The starting design was a 70-residue minibinder that laid one strand alongside a strand of its target and rested a helix on the neighboring surface. The target was a Bacteroidota protein containing a type I restriction enzyme R protein N-terminal domain.

Target sequence: MQKLNLPPYDVKLRKMDGKIHIFDPIRKKFLVLTPEEWVRQHFIQFLIHYKNYPSSLIKAESGLKYHERKKRTDVTVFNRKMKPLLLIECKAPEVKITTRTFSQIANYYSQFQAKYMIITNGMEHYCFRPDAKELIFEKEIPEFSDL

Starting design: NDDEDYEVYVGSVAVFKQLVRDEVKSLALYAYLSLPREERREAYEFAKANAGEYPTAKKMYELIKKDLGL

Predicted structure:
Amino acid sequence: MQKLNLPPYDVKLRKMDGKIHIFDPIRKKFLVLTPEEWVRQHFIQFLIHYKNYPSSLIKAESGLKYHERKKRTDVTVFNRKMKPLLLIECKAPEVKITTRTFSQIANYYSQFQAKYMIITNGMEHYCFRPDAKELIFEKEIPEFSDL
Amino acid sequence: NDDEDYEVYVGSVAVFKQLVRDEVKSLALYAYLSLPREERREAYEFAKANAGEYPTAKKMYELIKKDLGL
């Protein structure tokens, strides 16, 4: 486990039967701690506390409906009309984010009509949106008020 | 003790120190990783000073030394 490039916060941890669990305040339950879950929880708290995202508009590992099927999604931020606004893919810190990563994520998530996509491994954070046949990258993770 | 159930909020050097004294090695690691940058040096000095008494402090001293490039 390596030090993330994300602000620290007061993380609630539980150790039971030799396994560490992390509290997810969005889902109000303890999850088995993995490197990816460590990134996901830190990124969610970064959005809430440093980018002013309302926690009530964030859903984790809930999926989105597409053509009568519920497709897997990682973290989704909704607008106040309950439409997907931003889709977030969290990776473990050791996973390299490459040009292929952006294309795969853009292709998978294009069907959901979200305005932005984010990929993070907790060390590097990329925010982008599709525009015609290319991807437009934001300079930084946007404030919720700017979405 | 690393074999016992334990529940804690991590994010301060005080909690890191307590976990080291309680020999909860796995949680002490995450407590260190949760520290603000300005508190990492204090965690190092505590681990260094206590490495002779607490096995967890010795382990954390070695890890933090490497993390800080010392």
């Amino acid at each position: 486990m390596q030090k993330l490039n994300l602000p620290p916060y007061d993380v609630k941890l539980r150790k039971m039967d030799g396994k560490i669990h992390i509290f997810d305040p969005i889902r109000k339950k303890f999850l088995v701690l993995t490197p990816e879950e460590w990134v996901r929880q830190h990124f969610i708290q970064f959005l809430i506390h440093y980018k002013n995202y309302p926690s009530s508009l964030i859903k984790a590992e809930s999926g989105l409906k597409y053509h009568e099927r519920k497709k897997r999604t990682d973290v989704t931020v909704f607008n106040r009309k309950m439409k997907p606004l931003l889709l977030i893919e969290c990776k473990a810190p050791e996973v390299k984010i490459t040009t292929r990563t952006f294309s795969q994520i853009a292709n998978y998530y294009s069907q959901f009509q979200a305005k932005y996509m984010i990929i993070t491994n907790g060390m590097e954070h990329y925010c982008f949106r599709p525009d015609a046949k290319e991807l437009i990258f934001e300079k930084e993770i946007p404030e919720f008020s700017d979405l | 003790n690393d074999d016992e159930d334990y529940e804690v909020y991590v994010g301060s050097v005080a909690v890191f120190k307590q976990l080291v004294r309680d020999e909860v090695k796995s949680l002490a690691l995450y407590a260190y990783l949760s520290l603000p940058r300005e508190e990492r040096r204090e965690a190092y000095e505590f681990a260094k000073a206590n490495a002779g008494e607490y096995p967890t402090a010795k382990k954390m001293y070695e890890l933090i030394k490497k993390d800080l490039g010392l």

Tyr6, Val8 and Val10 in the binder's first strand formed backbone hydrogen bonds with target Lys15, Leu13 and Val11. From its second helix, Leu27 and Tyr30 leaned on target Leu13 and Ile20, while the following loop and third helix met the target's N-terminal segment. All structures and binding outcomes here were computed, and none was tested by experiment.

## Variant 1: E7I and P36M

Under E7I and P36M, predicted affinity for the target went down. Binder Glu7, on the first strand, had formed salt bridges with target Lys12 and Arg14, which isoleucine cannot do. Binder Pro36, in the loop after the second helix, had rested against target Pro8. The variant could not be placed reliably, so lost charge pairing and a looser loop were only possible causes. The starting sequence remained the working design.

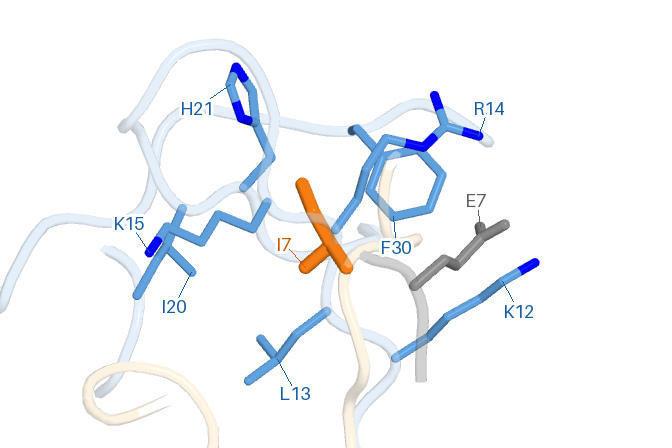
E7I on the earlier pose near target Lys12 and Arg14, with the old side chain gray, the new one orange and target residues blue. Throughout, dashed lines are the polar contacts of just the one model drawn; the text goes by what most predictions agree on, which may be fewer bonds.

## Variant 2: E4D and L35R

Per the model, E4D with L35R probably impaired recognition of the target. Of these two binder loop residues, Glu4 had only grazed target Lys15, while Leu35 had hydrogen-bonded through its backbone to target Lys3. Arginine may have brought unwelcome positive charge near that lysine, but no dependable pose emerged to show it.

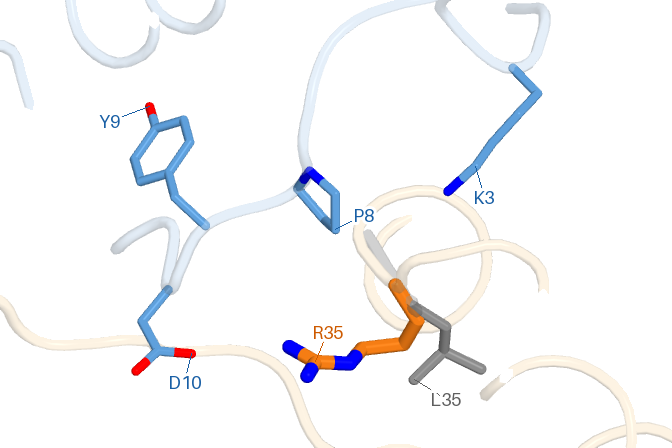
L35R on the earlier pose, near target Lys3 and Pro8.

## Variant 3: E4D and L35W

The predicted outcome of E4D and L35W was a loss of binding. Tryptophan could in principle keep the binder's backbone bond to target Lys3, and it adds no charge, yet the pose was again uncertain. Leucine may have helped shape the loop, or the shared E4D may have hurt both variants.

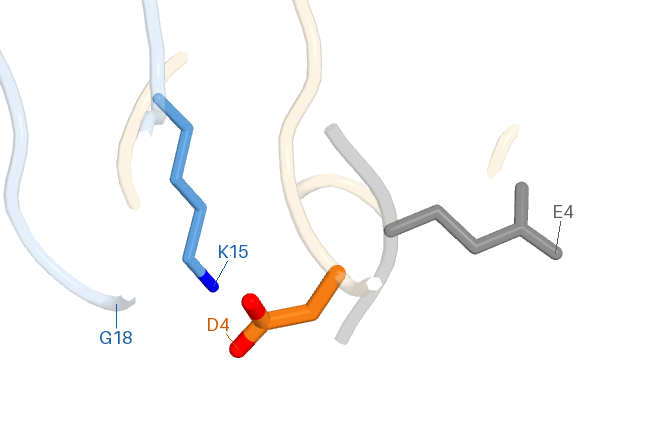
E4D beside target Lys15 and Gly18.

## Variant 4: E4M, L27Q and L35R

With E4M, L27Q and L35R in place, the binder was expected to bind the target worse. Binder Leu27 had covered target Leu13 and Ile20, a nonpolar patch that would suit glutamine's amide poorly. With two loop substitutions alongside and no trustworthy pose, the blame could not be assigned.

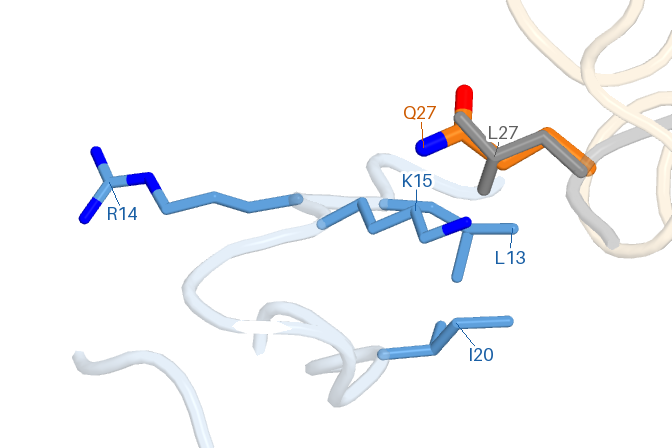
L27Q on the earlier pose, near target Leu13 and Ile20.

## Variant 5: E23D, S26D and R40D

Once E23D, S26D and R40D were made, the binder was predicted to grip the target far more tightly than the working design did. On the binder's second helix, Ser26 had hydrogen-bonded to target Lys15; Asp26 formed a salt bridge with it and also lay against target Ile20. On the third helix, Arg40 had held a positive charge beside target Lys3, and Asp40 turned that into a salt bridge. Binder loop position 23 made no lasting contact before or after.

Nearby, binder Leu27, Tyr32 and Leu33 gained contacts with target Lys15, Lys3 and Gln2, respectively. Pairing both lysines with acids likely drove the gain, though no substitution was tested alone. This variant became the working design.

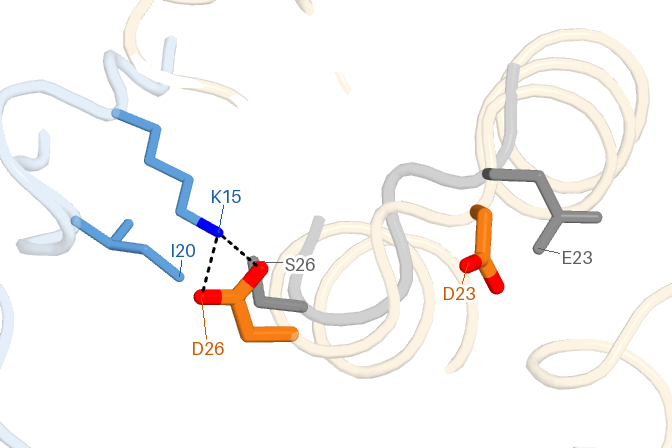
S26D and E23D, with target Lys15 and Ile20.

## Variant 6: L27R and L35F

In the modelled complex, the L27R and L35F variant bound far less favorably than the working design, and its placement was uncertain. Binder Leu27 had touched target Leu13, Ile20 and Lys15, so arginine would face two nonpolar side chains and a like charge. Phenylalanine may also have disturbed the binder loop that held target Lys3.

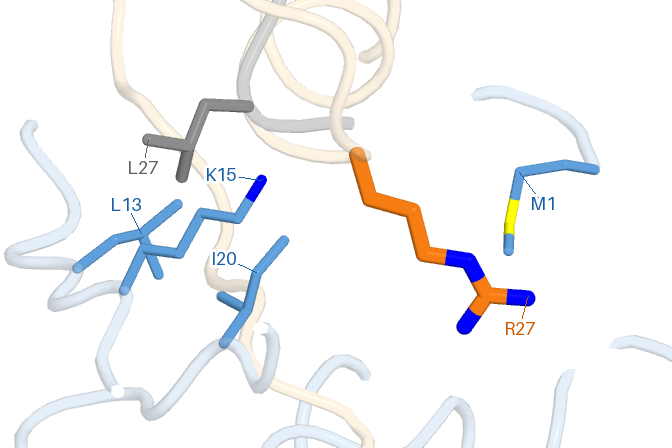
L27R on the earlier pose, near target Leu13, Lys15 and Ile20.

## Variant 7: Y6E, Y32Q and S34W

Under Y6E, Y32Q and S34W, computed affinity fell sharply. Binder Tyr6 had paired its backbone with target Lys15, and binder Tyr32 had leaned on target Lys3. Ser34, on the binder's second helix, had brushed target Pro8, Tyr9, Val11 and Trp38. Tryptophan may have been too bulky there, but without a reliable pose, losing either tyrosine was also a possible cause.

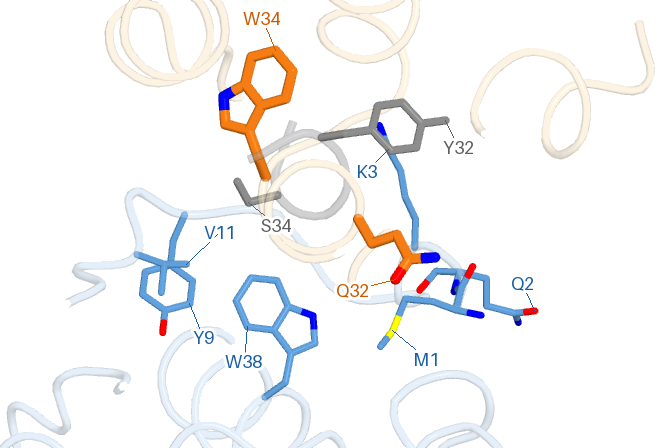
Y32Q and S34W on the earlier pose, near target Lys3, Val11 and Trp38.

## Variant 8: Q18E and S34A

Per the model, Q18E with S34A probably enhanced recognition of the target. Where binder Ser34 had made only glancing contact, Ala34 settled against target Trp38. A small, nonpolar, helix-favoring residue plausibly suited that aromatic neighbor. Position 18, on the binder's first helix, had no steady contact in either form, although its new charge could have contributed. Both substitutions entered the working design.

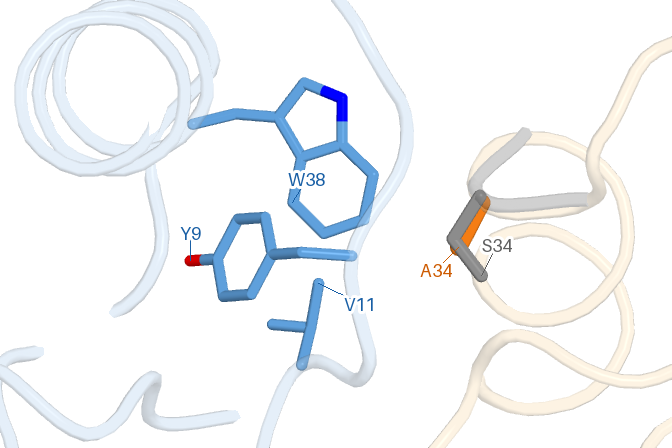
S34A beside target Tyr9, Val11 and Trp38.

## Variant 9: Y6D and D26K

The predicted outcome of Y6D and D26K was a large loss of binding. Binder Lys26 still touched target Ile20 but no longer formed the salt bridge to target Lys15. Binder Asp6, a poor strand former, lost the backbone bond to that same lysine. The pose shifted, binder Tyr30 left target Ile20, and binder Tyr32 lost a backbone bond to target Lys3. Releasing two holds on Lys15 probably unsettled the wider interface.

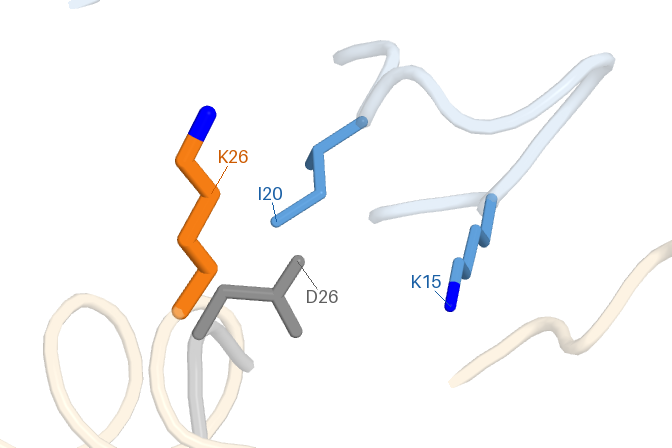
D26K beside target Lys15 and Ile20.

## Variant 10: K25A, D26S and D40R

With K25A, D26S and D40R in place, the binder was expected to bind far worse, and no clear pose emerged. Binder Lys25 had made no steady contact, whereas the two reversions removed the acidic partners of target Lys15 and Lys3. Binder Asp23 was still present, which supported the inference that Asp26, Asp40 or both lay behind the gain in variant 5.

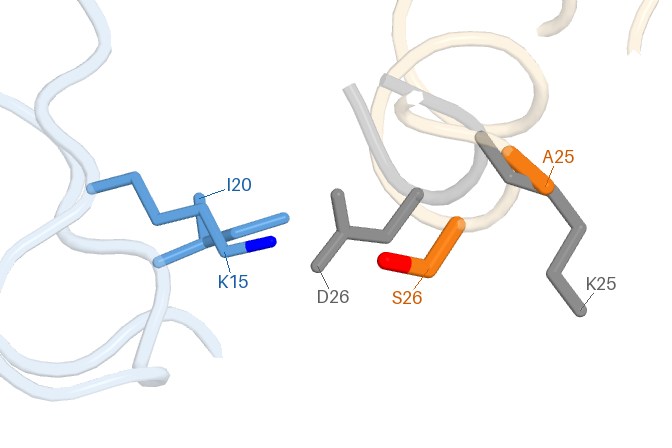
D26S and K25A on the earlier pose, with target Lys15 and Ile20.

## Variant 11: E7N, L27F and Y30S

Once E7N, L27F and Y30S were made, the predicted grip was far looser than the working design's. Binder Tyr30 had spanned target Leu13, Ile20, Leu33 and Trp38, a surface serine is too small to cover. Asparagine also removed the strand's charge at binder position 7, and phenylalanine may have crowded Leu27's site. The pose was too uncertain to separate these effects.

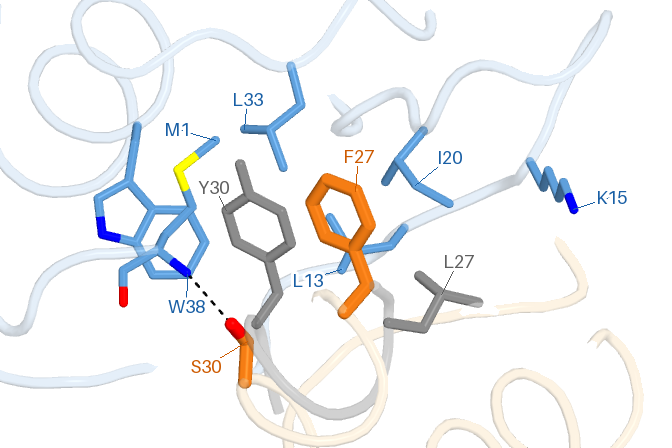
L27F and Y30S near target Leu13, Ile20, Leu33 and Trp38.

## Variant 12: Y9T and L29I

In the modelled complex, the Y9T and L29I variant bound more favorably than the working design. Binder Tyr9 had lain against target Asp10 and Lys12, and Thr9 kept only the Asp10 contact. On the binder's second helix, Ile29 reached target Met1, where leucine had found no steady partner. That nonpolar contact, threonine's preference for strands, or both may have helped. The pair was carried forward.

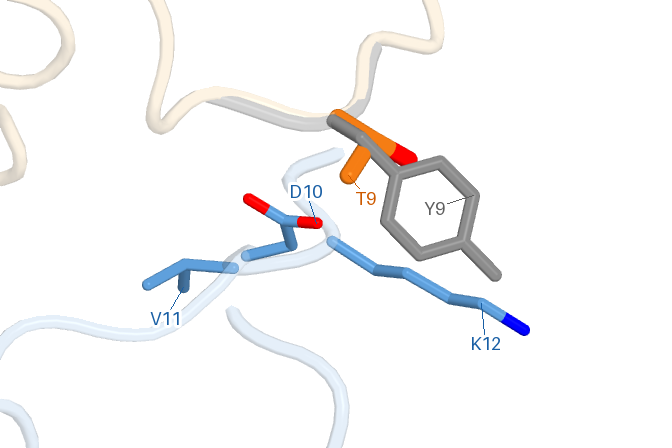
Y9T beside target Asp10, Val11 and Lys12.

## Variant 13: D2A, E7R and L33R

Under D2A, E7R and L33R, predicted affinity dropped steeply. Binder Arg7 still touched target Arg14, but like charges replaced the salt bridge. Binder Leu33 had nestled against target Met1, Gln2 and Lys3; Arg33 kept only Met1, adding a hydrogen bond to its backbone. Binder Ala2 gave up a faint contact with target Gly18. A new contact between binder Arg37 and target Lys3 did not compensate, probably because positive charge suited this basic surface poorly.

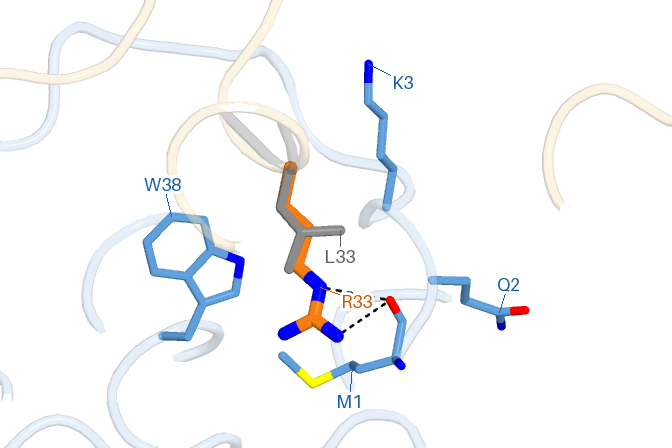
L33R beside target Met1, Gln2 and Lys3.

## Variant 14: T9I, Y30S and D40V

Per the model, T9I, Y30S and D40V probably impaired recognition severely, leaving no credible pose. Binder Thr9 had touched target Asp10, Tyr30 had covered target Ile20, Leu33 and Trp38, and Asp40 had paired with target Lys3. Losing the ring and the acid seemed the likeliest cause, although Y30S again came with other substitutions.

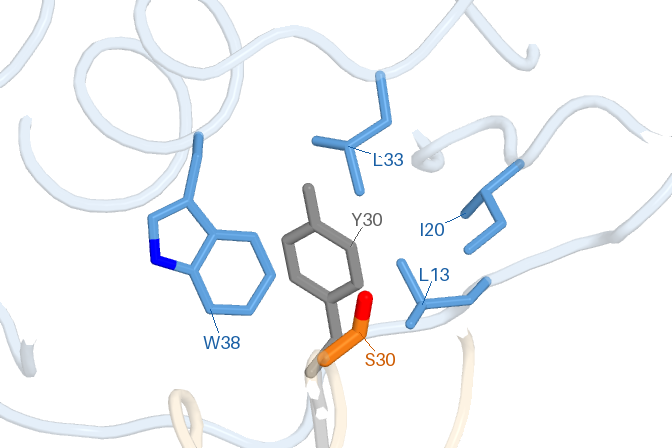
Y30S on the earlier pose, near target Ile20, Leu33 and Trp38.

## Variant 15: D2P and L35Q

The computed outcome of D2P and L35Q was a large loss of binding, with no well-defined pose. The old contacts did not explain it: binder Asp2 had only skimmed target Gly18, and binder Leu35 had bonded to target Lys3 through backbone atoms that glutamine shares.

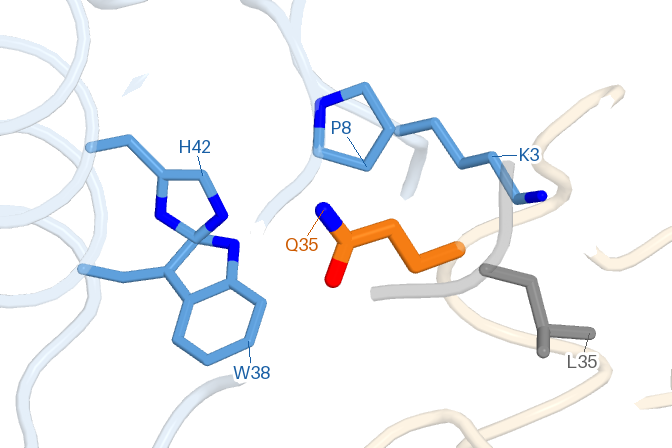
L35Q on the earlier pose, near target Lys3, Pro8 and Trp38.

## Variant 16: E7W and D26A

With E7W and D26A in place, the binder was expected to bind much worse. Binder Glu7 had paired with target Arg14, and binder Asp26 with target Lys15. The variant could not be positioned with confidence, but neither replacement can form a salt bridge, which likely accounted for the drop.

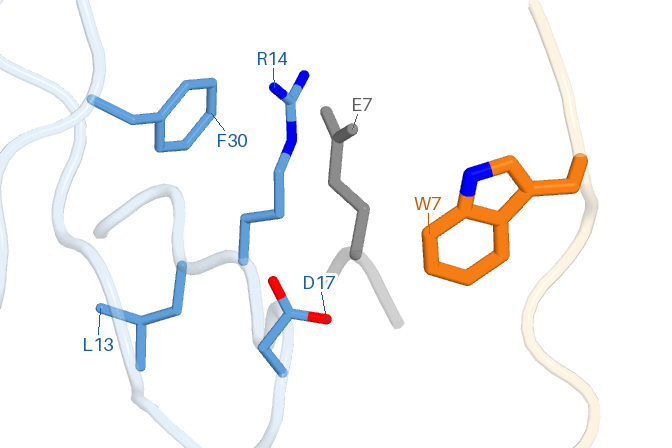
E7W on the earlier pose, near target Arg14 and Phe30.

## The final design

The best design overall was variant 12, carrying Y9T, Q18E, E23D, S26D, L29I, S34A and R40D. It was predicted to bind far better than the start, through a confidently modelled interface.

Final sequence: NDDEDYEVTVGSVAVFKELVRDDVKDLAIYAYLALPREEDREAYEFAKANAGEYPTAKKMYELIKKDLGL

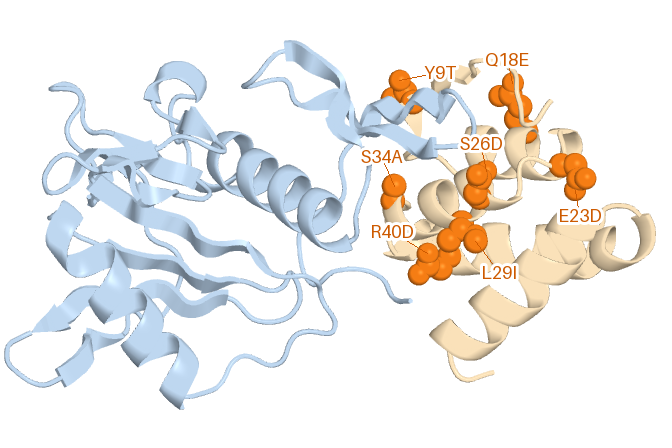
The final complex, with the target pale blue, the binder pale orange and side chains that differ from the start as orange spheres.

The predictions favored a binder that paired its backbone at positions 6, 8 and 10 with the target's strand and met the target's basic residues with acids: Glu7 for Arg14, Asp26 for Lys15 and Asp40 for Lys3. They also favored a largely nonpolar face on the second helix. There, Leu27 covered target Leu13 and Ile20, the ring of Tyr30 spanned target Ile20, Leu33 and Trp38, and a small Ala34 fitted against that tryptophan. Binder Ile29 and Leu33 supplied aliphatic contacts with target Met1.

The predictions disfavored variants that removed those acids, put positive charge at binder positions 7, 26, 27, 33 or 40, shrank Tyr30 or placed a bulky residue at 34. Every variant that replaced binder Tyr6, Leu27 or Leu35 also fared worse. Because substitutions always came in groups, each single-position preference remained an inference, but together they pointed to an intact strand pairing and a closely fitted nonpolar helix face flanked by acids.